# Mutating a minibinder against a Hint domain protein

The site on the Hedgehog/Intein (Hint) domain-containing protein from Alphaproteobacteria posed a problem of mixed chemistry. Exposed backbone and polar side chains lay among small hydrophobic patches, so a binder had to cover greasy surface while replacing the hydrogen bonds of the water it displaced. All structures and binding effects described here were computed rather than measured.

Target sequence: MTQTLLKIQGAGMPPVMLDQCTQTLEAMPLGGLHRTVNGELIYTGVPGRMKYRTVCSGTGNGTPGLDALKRGDQVTVHCIQRLWQEATGERTILSRPAVVGTVLVMDENRQAVAFTMNSPSEVAVTPPLSLPLYLSYCPVLITRVGEIKLKAREWDGGQEWHLGMEEV

Starting binder sequence: GSKIENYILRVYKEDLDNGHILYIVEIIREEDLVLLHEMTVLRSEPLSKEELKKIALEFFKSSRYFSDNSNVTVDIHV

Modelled complex:
């Protein structure tokens, strides 16, 4: 699988790379995306029409890069959580730029399909085209920081951090 | 009467090339098997099934789906 770490950059700080973390993504308004346990994806809209909220949290021994963030700061988030999208043809524009190396294209049998990236947002499927095809990728989001929480853990001396962000 | 809502917390993993592991934790409505919410967890070392169950339950309890009338089944596939 392609290597990804959660990356947060901007607000005049060096990029922060995080590997002991969790992330959620919610498209707003809620209810625009459904999936069944059988693996079928049901999209009820074009993903690019929605704004995402993301909550990221984790642990670490001092995370000094995050302490520079303030509510209202604009940051770029390289997500670890994937978005899914159907191919529209030989060329598909992703709803968000993809984190480098994270795009996968598969058919309805979950078999990999060859493709190239014309840009961070454009996927070119190698002919012959046989729809339906599904794309998966880790999005790059431009967000504004809404909530920052740091909590010292008494039992091991570490820190818990929490970052709430909304797409601009 | 009050309606009981049944949910499934499904957990599965993907191993990454750098030795990290992604765990995907899903909240699924049992009635129609719709994926309602998802959390992605990045770790540098494997988590036990007991740790994953704890994480999944904490995720559910912090979600808007948790209530006195909700039941949950945890389904770990790692």
């Amino acid at each position: 699988m392609t290597q990804t770490l959660l990356k947060i950059q901007g607000a005049g700080m060096p990029p922060v790379m995080l590997d002991q973390c969790t992330q959620t993504l919610e498209a707003m308004p809620l209810g625009g995306l459904h999936r069944t346990v059988n693996g079928e994806l049901i999209y009820t809209g074009v993903p690019g029409r929605m704004k995402y909220r993301t909550v990221c949290s984790g642990t670490g021994n001092g995370t000094p890069g995050l302490d520079a963030l303030k509510r209202g700061d604009q940051v770029t988030v390289h997500c670890i959580q994937r978005l899914w999208q159907e191919a529209t043809g030989e060329r598909t524009i992703l709803s968000r730029p993809a984190v480098v190396g994270t795009v996968l294209v598969m058919d309805e049998n979950r078999q990999a399909v060859a493709f190239t990236m014309n840009s961070p947002s454009e996927v070119a499927v190698t002919p012959p085209l046989s729809l339906p095809l599904y794309l998966s990728y880790c999005p790059v989001l431009i967000t504004r920081v809404g909530e920052i929480k740091l909590k010292a853990r008494e039992w091991d001396g570490g820190q818990e951090w929490h970052l709430g962000m909304e797409e601009v | 009467g009050s309606k009981i809502e049944n949910y499934i917390l499904r957990v599965y993993k993907e191993d990454l090339d750098n030795g990290h592991i992604l765990y995907i934790v899903e909240i699924i409505r049992e009635e129609d098997l719709v994926l309602l919410h998802e959390m992605t967890v990045l770790r540098s070392e494997p988590l036990s099934k007991e740790e994953l169950k704890k994480i999944a339950l904490e995720f559910f309890k912090s979600s808007r789906y948790f209530s006195d009338n909700s039941n949950v089944t945890v389904d770990i596939h790692v």

The 78-residue minibinder met the target mainly through its third strand, where T40 and L42 paired with the backbone of target Q23 and C21. Each step mutated the baseline, meaning the best design so far, and was compared with it.

1. The M39Q variant was predicted to bind far worse and was dropped. Binder M39, on the third strand, had rested against target T22 and T24. The variant could not be placed reliably, but glutamine, being more polar, was probably a poorer cover for the threonine methyl groups.

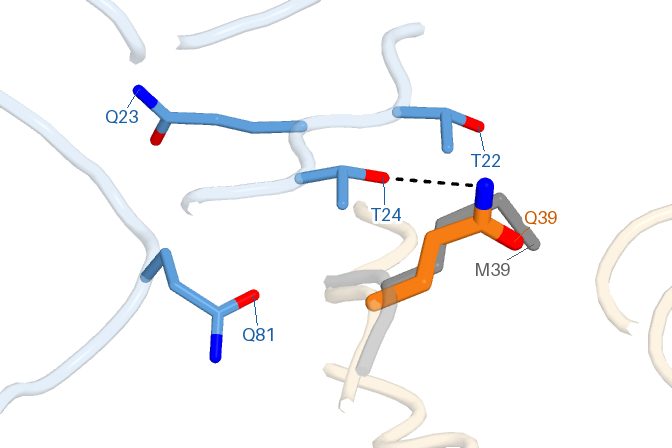
M39Q beside target T22 and T24, with the old side chain gray, the new one orange and target residues blue. Throughout, dashed lines are the polar contacts of just the one model drawn; the text follows the consensus of the predictions, so the two can differ.

2. With D17V and E38M together, the modelled interaction was strongly disfavoured. Binder loop residue D17 had hydrogen-bonded to the backbone of target M1, while third-strand E38 had formed a salt bridge with target R35 and touched Q81. No dependable pose emerged. Replacing acids with hydrophobic side chains may have cost polar contacts, but neither mutation could be blamed individually.

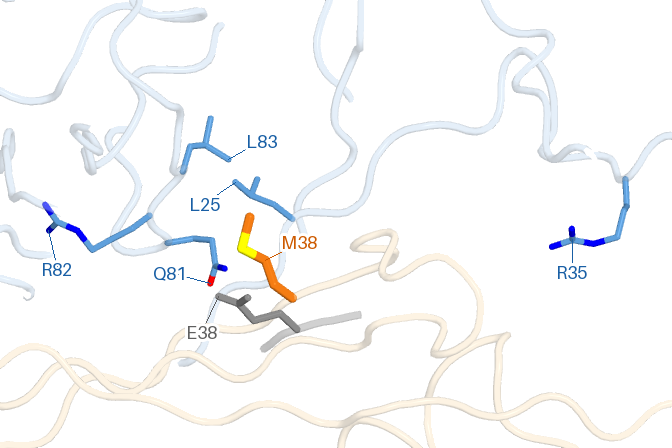
E38M near target R35, Q81 and R82.

3. The predicted affinity of L35V rose above that of the starting design, making this variant the baseline. On the third strand, valine kept leucine's backbone hydrogen bond and packing with target R35 and also reached target V37. Its branched side chain favours strand geometry, which may have helped. Elsewhere, binder L16 met target T4, binder L22 met target I80, and binder R64 gained a salt bridge to target E26, although binder R10 stopped packing against target V37.

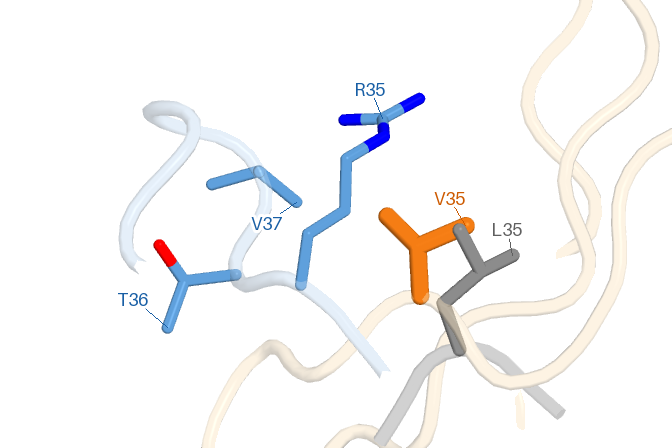
L35V beside target R35, T36 and V37.

4. For V35M with H37S, the computed change in binding was a large decrease. Binder M35 only grazed target R35, losing valine's backbone bond and its contact with target V37. On the same strand, H37 had lain against target T24 and E26 and hydrogen-bonded to the latter, whereas the shorter serine held neither. Binder L33 and V34 also lost their packing, suggesting that the pair of mutations loosened this stretch.

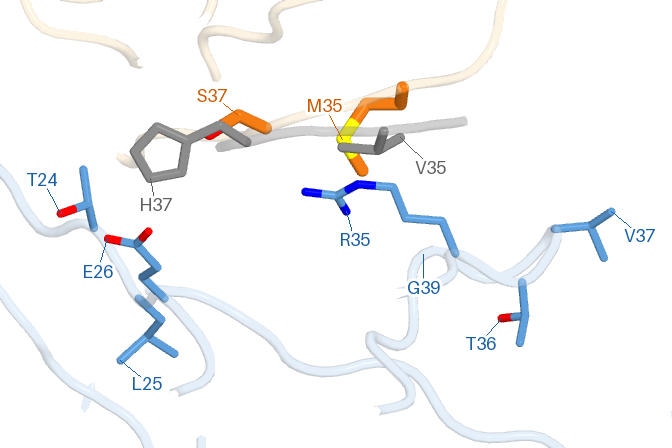
V35M and H37S with target T24, E26, R35 and V37.

5. M39Q, now in the baseline carrying V35, was predicted to bind much worse and was discarded. Methionine had still covered target T22 and T24, and the glutamine variant again had no trustworthy placement. The improvement further along the strand apparently could not compensate for polarity here.

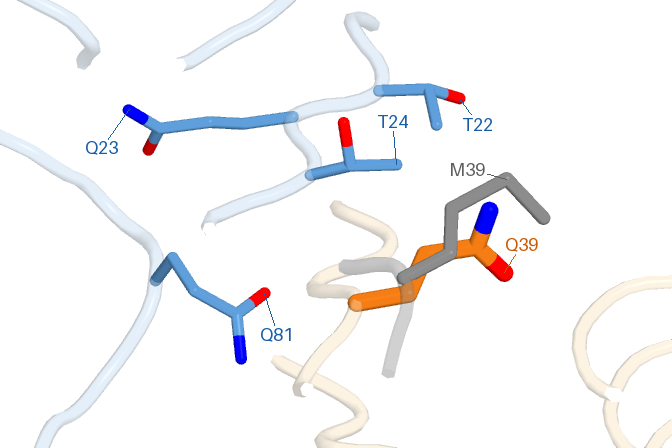
M39Q near target T22, Q23, T24 and Q81.

6. Under H37S and R64K, the computed interaction was heavily disfavoured. Serine gave up histidine's contacts with target T24 and E26. In a binder loop, lysine kept neither arginine's salt bridge to target E26 nor its packing against L30. Binder E26 and E38 also lost their salt bridges to target R35, although binder R43 gained a hydrogen bond to the backbone of target C21. Removing both partners of target E26 plausibly contributed to the decline.

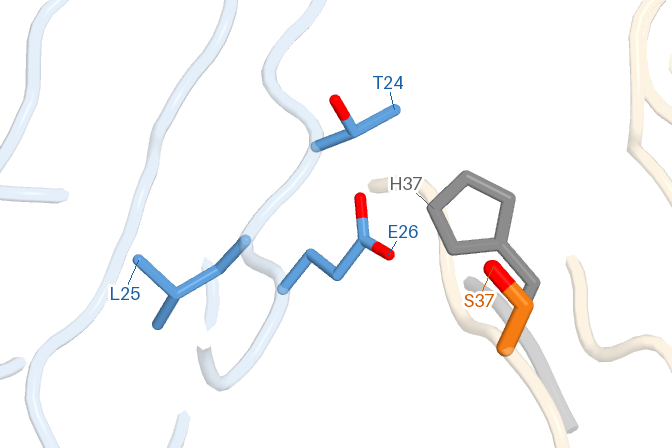
H37S beside target T24, L25 and E26.

7. The predicted affinity of L42R sank far below the baseline. Binder L42 had nestled among target L5, D19, C21 and I80 while pairing with the C21 backbone. The variant yielded no reliable pose. Despite the nearby acid, this largely hydrophobic pocket probably could not accommodate a long, charged side chain.

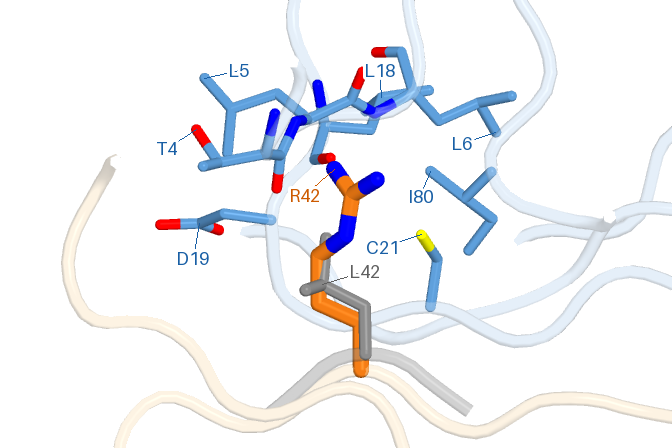
L42R laid onto the earlier design's pose, among target L5, D19, C21 and I80.

8. R64K alone produced a large decrease in computed binding. Binder R64 had bridged to target E26 and leaned on L30, and the lysine variant could not be positioned with confidence. Since the positive charge was conserved, arginine's reach or its flat, hydrogen-bonding guanidinium group probably mattered.

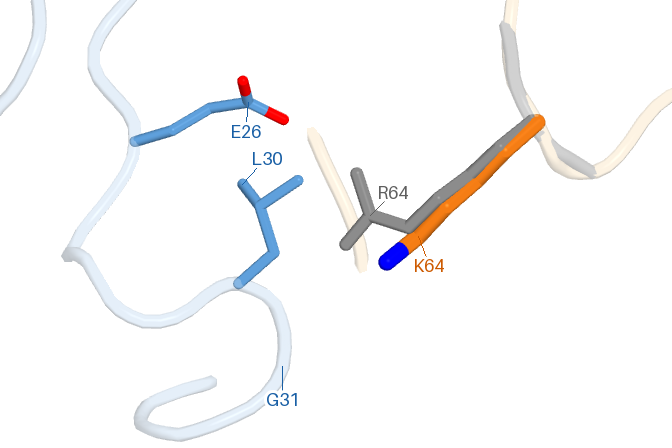
R64K laid onto the earlier design's pose, near target E26, L30 and G31.

9. The variant combining E26K and L33F was predicted to bind far worse and was set aside. Binder E26, on the second strand, had formed a salt bridge with target R35, while third-strand L33 had made backbone and packing contacts with target V37. Neither replacement held a lasting contact, and binder V35 lost its backbone bond to target R35. Charge reversal, phenylalanine's bulk or both could have been responsible.

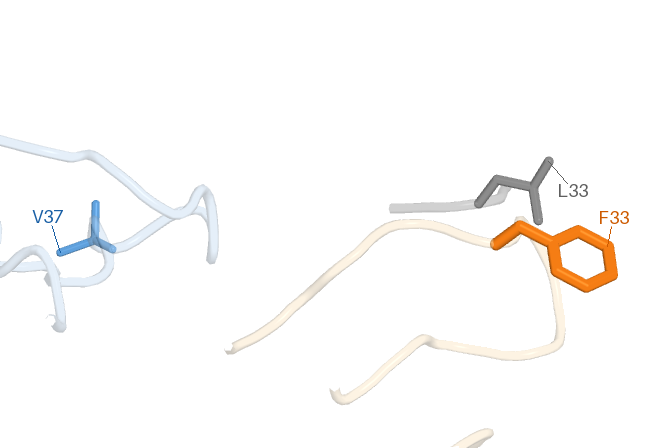
L33F beside target V37.

10. With D17S and V72P, the modelled interaction was favoured, and both joined V35 in the new baseline. Binder D17 had only packed against target M1 in the preceding baseline, whereas S17 hydrogen-bonded to its backbone, recovering an arrangement seen in the starting design. Loop position 72 had no stable target contact before or after. Serine may have settled its loop, or proline may have stiffened the binder, but their contributions were not separated.

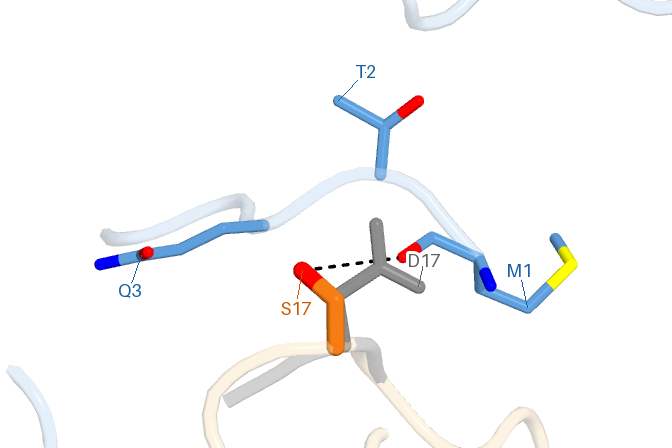
D17S beside target M1, T2 and Q3.

11. The predicted affinity of L33K fell far below the baseline. Binder L33 no longer touched the target consistently, and neither did lysine, so local contacts did not explain the result. The losses lay elsewhere: binder E14's salt bridge to target R82, binder S17's backbone pairing with target M1, and binder H37's packing against target T24. Leucine may have been supporting the binder's own fold.

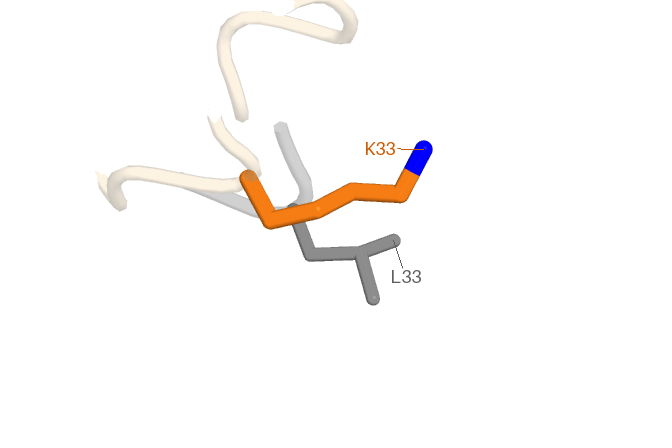
L33K, with no target residue close enough to be drawn.

12. For M39Q with D68P, computed binding decreased, and the baseline stood. Binder Q39 still touched target T22 but lost methionine's contact with T24. Loop position 68 made no persistent target contact as either residue. Binder R10 gained packing against target V37, while binder E14 lost its bridge to target R82. Poorer coverage of the threonines was a plausible cause.

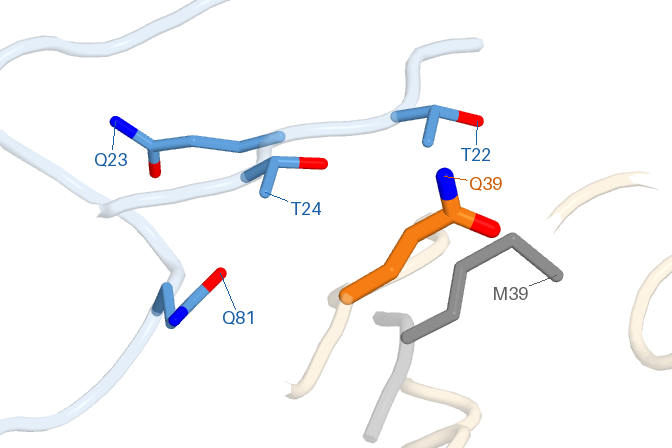
M39Q alongside target T22, Q23 and T24.

13. The variant carrying L33K and N71R was predicted to bind much worse and was rejected. Binder K33 merely brushed target G39, where leucine had held no regular contact, and loop position 71 remained unengaged. The links from binder E14 to target R82 and from binder S17 to the target M1 backbone again suffered. Binder R10 moved away from the like charge of target R110, but any relief was evidently insufficient.

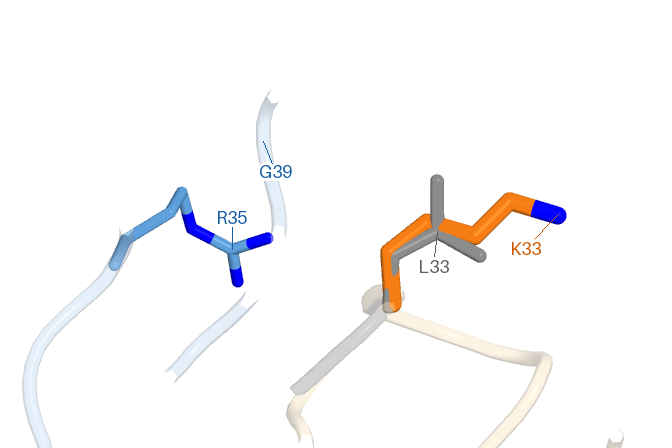
L33K near target R35 and G39, with the old binder laid onto the new pose.

14. Under S44N, the modelled interaction was essentially unaffected, and the baseline kept serine. In the loop after the third strand, binder S44 had hydrogen-bonded to target Q20, and asparagine packed against that residue instead. One modest contact appeared to substitute for another.

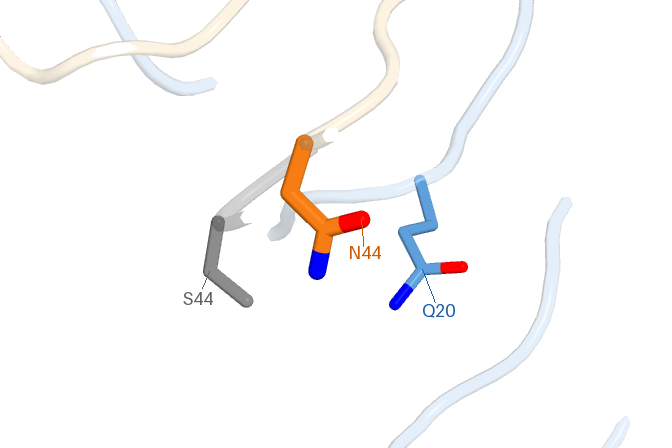
S44N beside target Q20.

15. With M39Q alone in this baseline, predicted affinity dropped steeply. Glutamine retained target T22 but lost T24, and binder E14's salt bridge and S17's backbone pairing disappeared too. The penalty exceeded that of step 12, hinting that D68P had softened it there, though position 68 had no target contact to explain this.

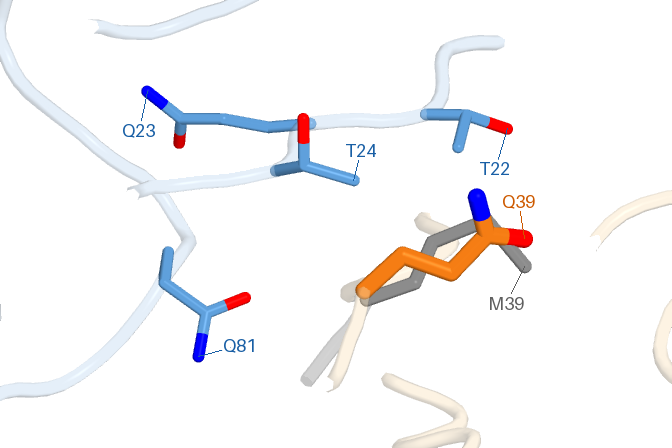
M39Q with target T22, T24 and Q81.

The best design came from step 10 and carried D17S, L35V and V72P. It was predicted to bind far better than the starting design, with a confidently modelled interface.

Final binder sequence: GSKIENYILRVYKEDLSNGHILYIVEIIREEDLVVLHEMTVLRSEPLSKEELKKIALEFFKSSRYFSDNSNPTVDIHV

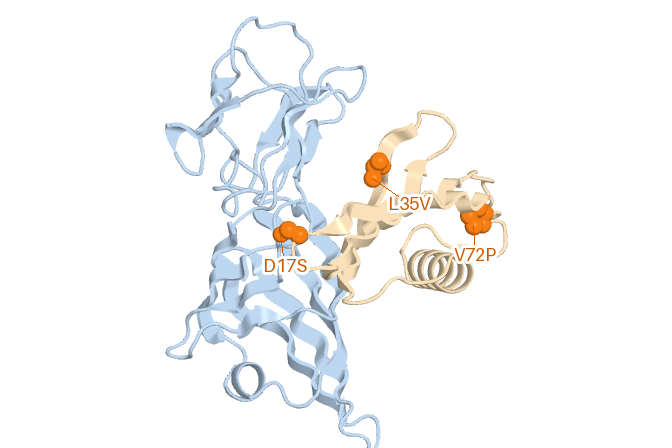
The whole final complex, with the target pale blue, the binder pale orange and the side chains changed by D17S, L35V and V72P as orange spheres.

The predictions favoured a binder strand paired through T40 and L42 with target Q23 and C21. Along it, they preferred leucine at 42 in the pocket by target L5 and I80, and methionine at 39 across target T22 and T24. Target E26 was served by binder R64 and H37, although histidine was never replaced alone. Serine at 17 bonded to the target's amino-terminal backbone, but its gain was seen only together with P72. Valine was preferred to leucine at 35, even though its contacts did not persist in the final model, and position 44 accepted serine or asparagine. The predictions argued against glutamine at 39, arginine at 42, and lysine at either 64 or 33, even when position 33 lay outside the stable interface.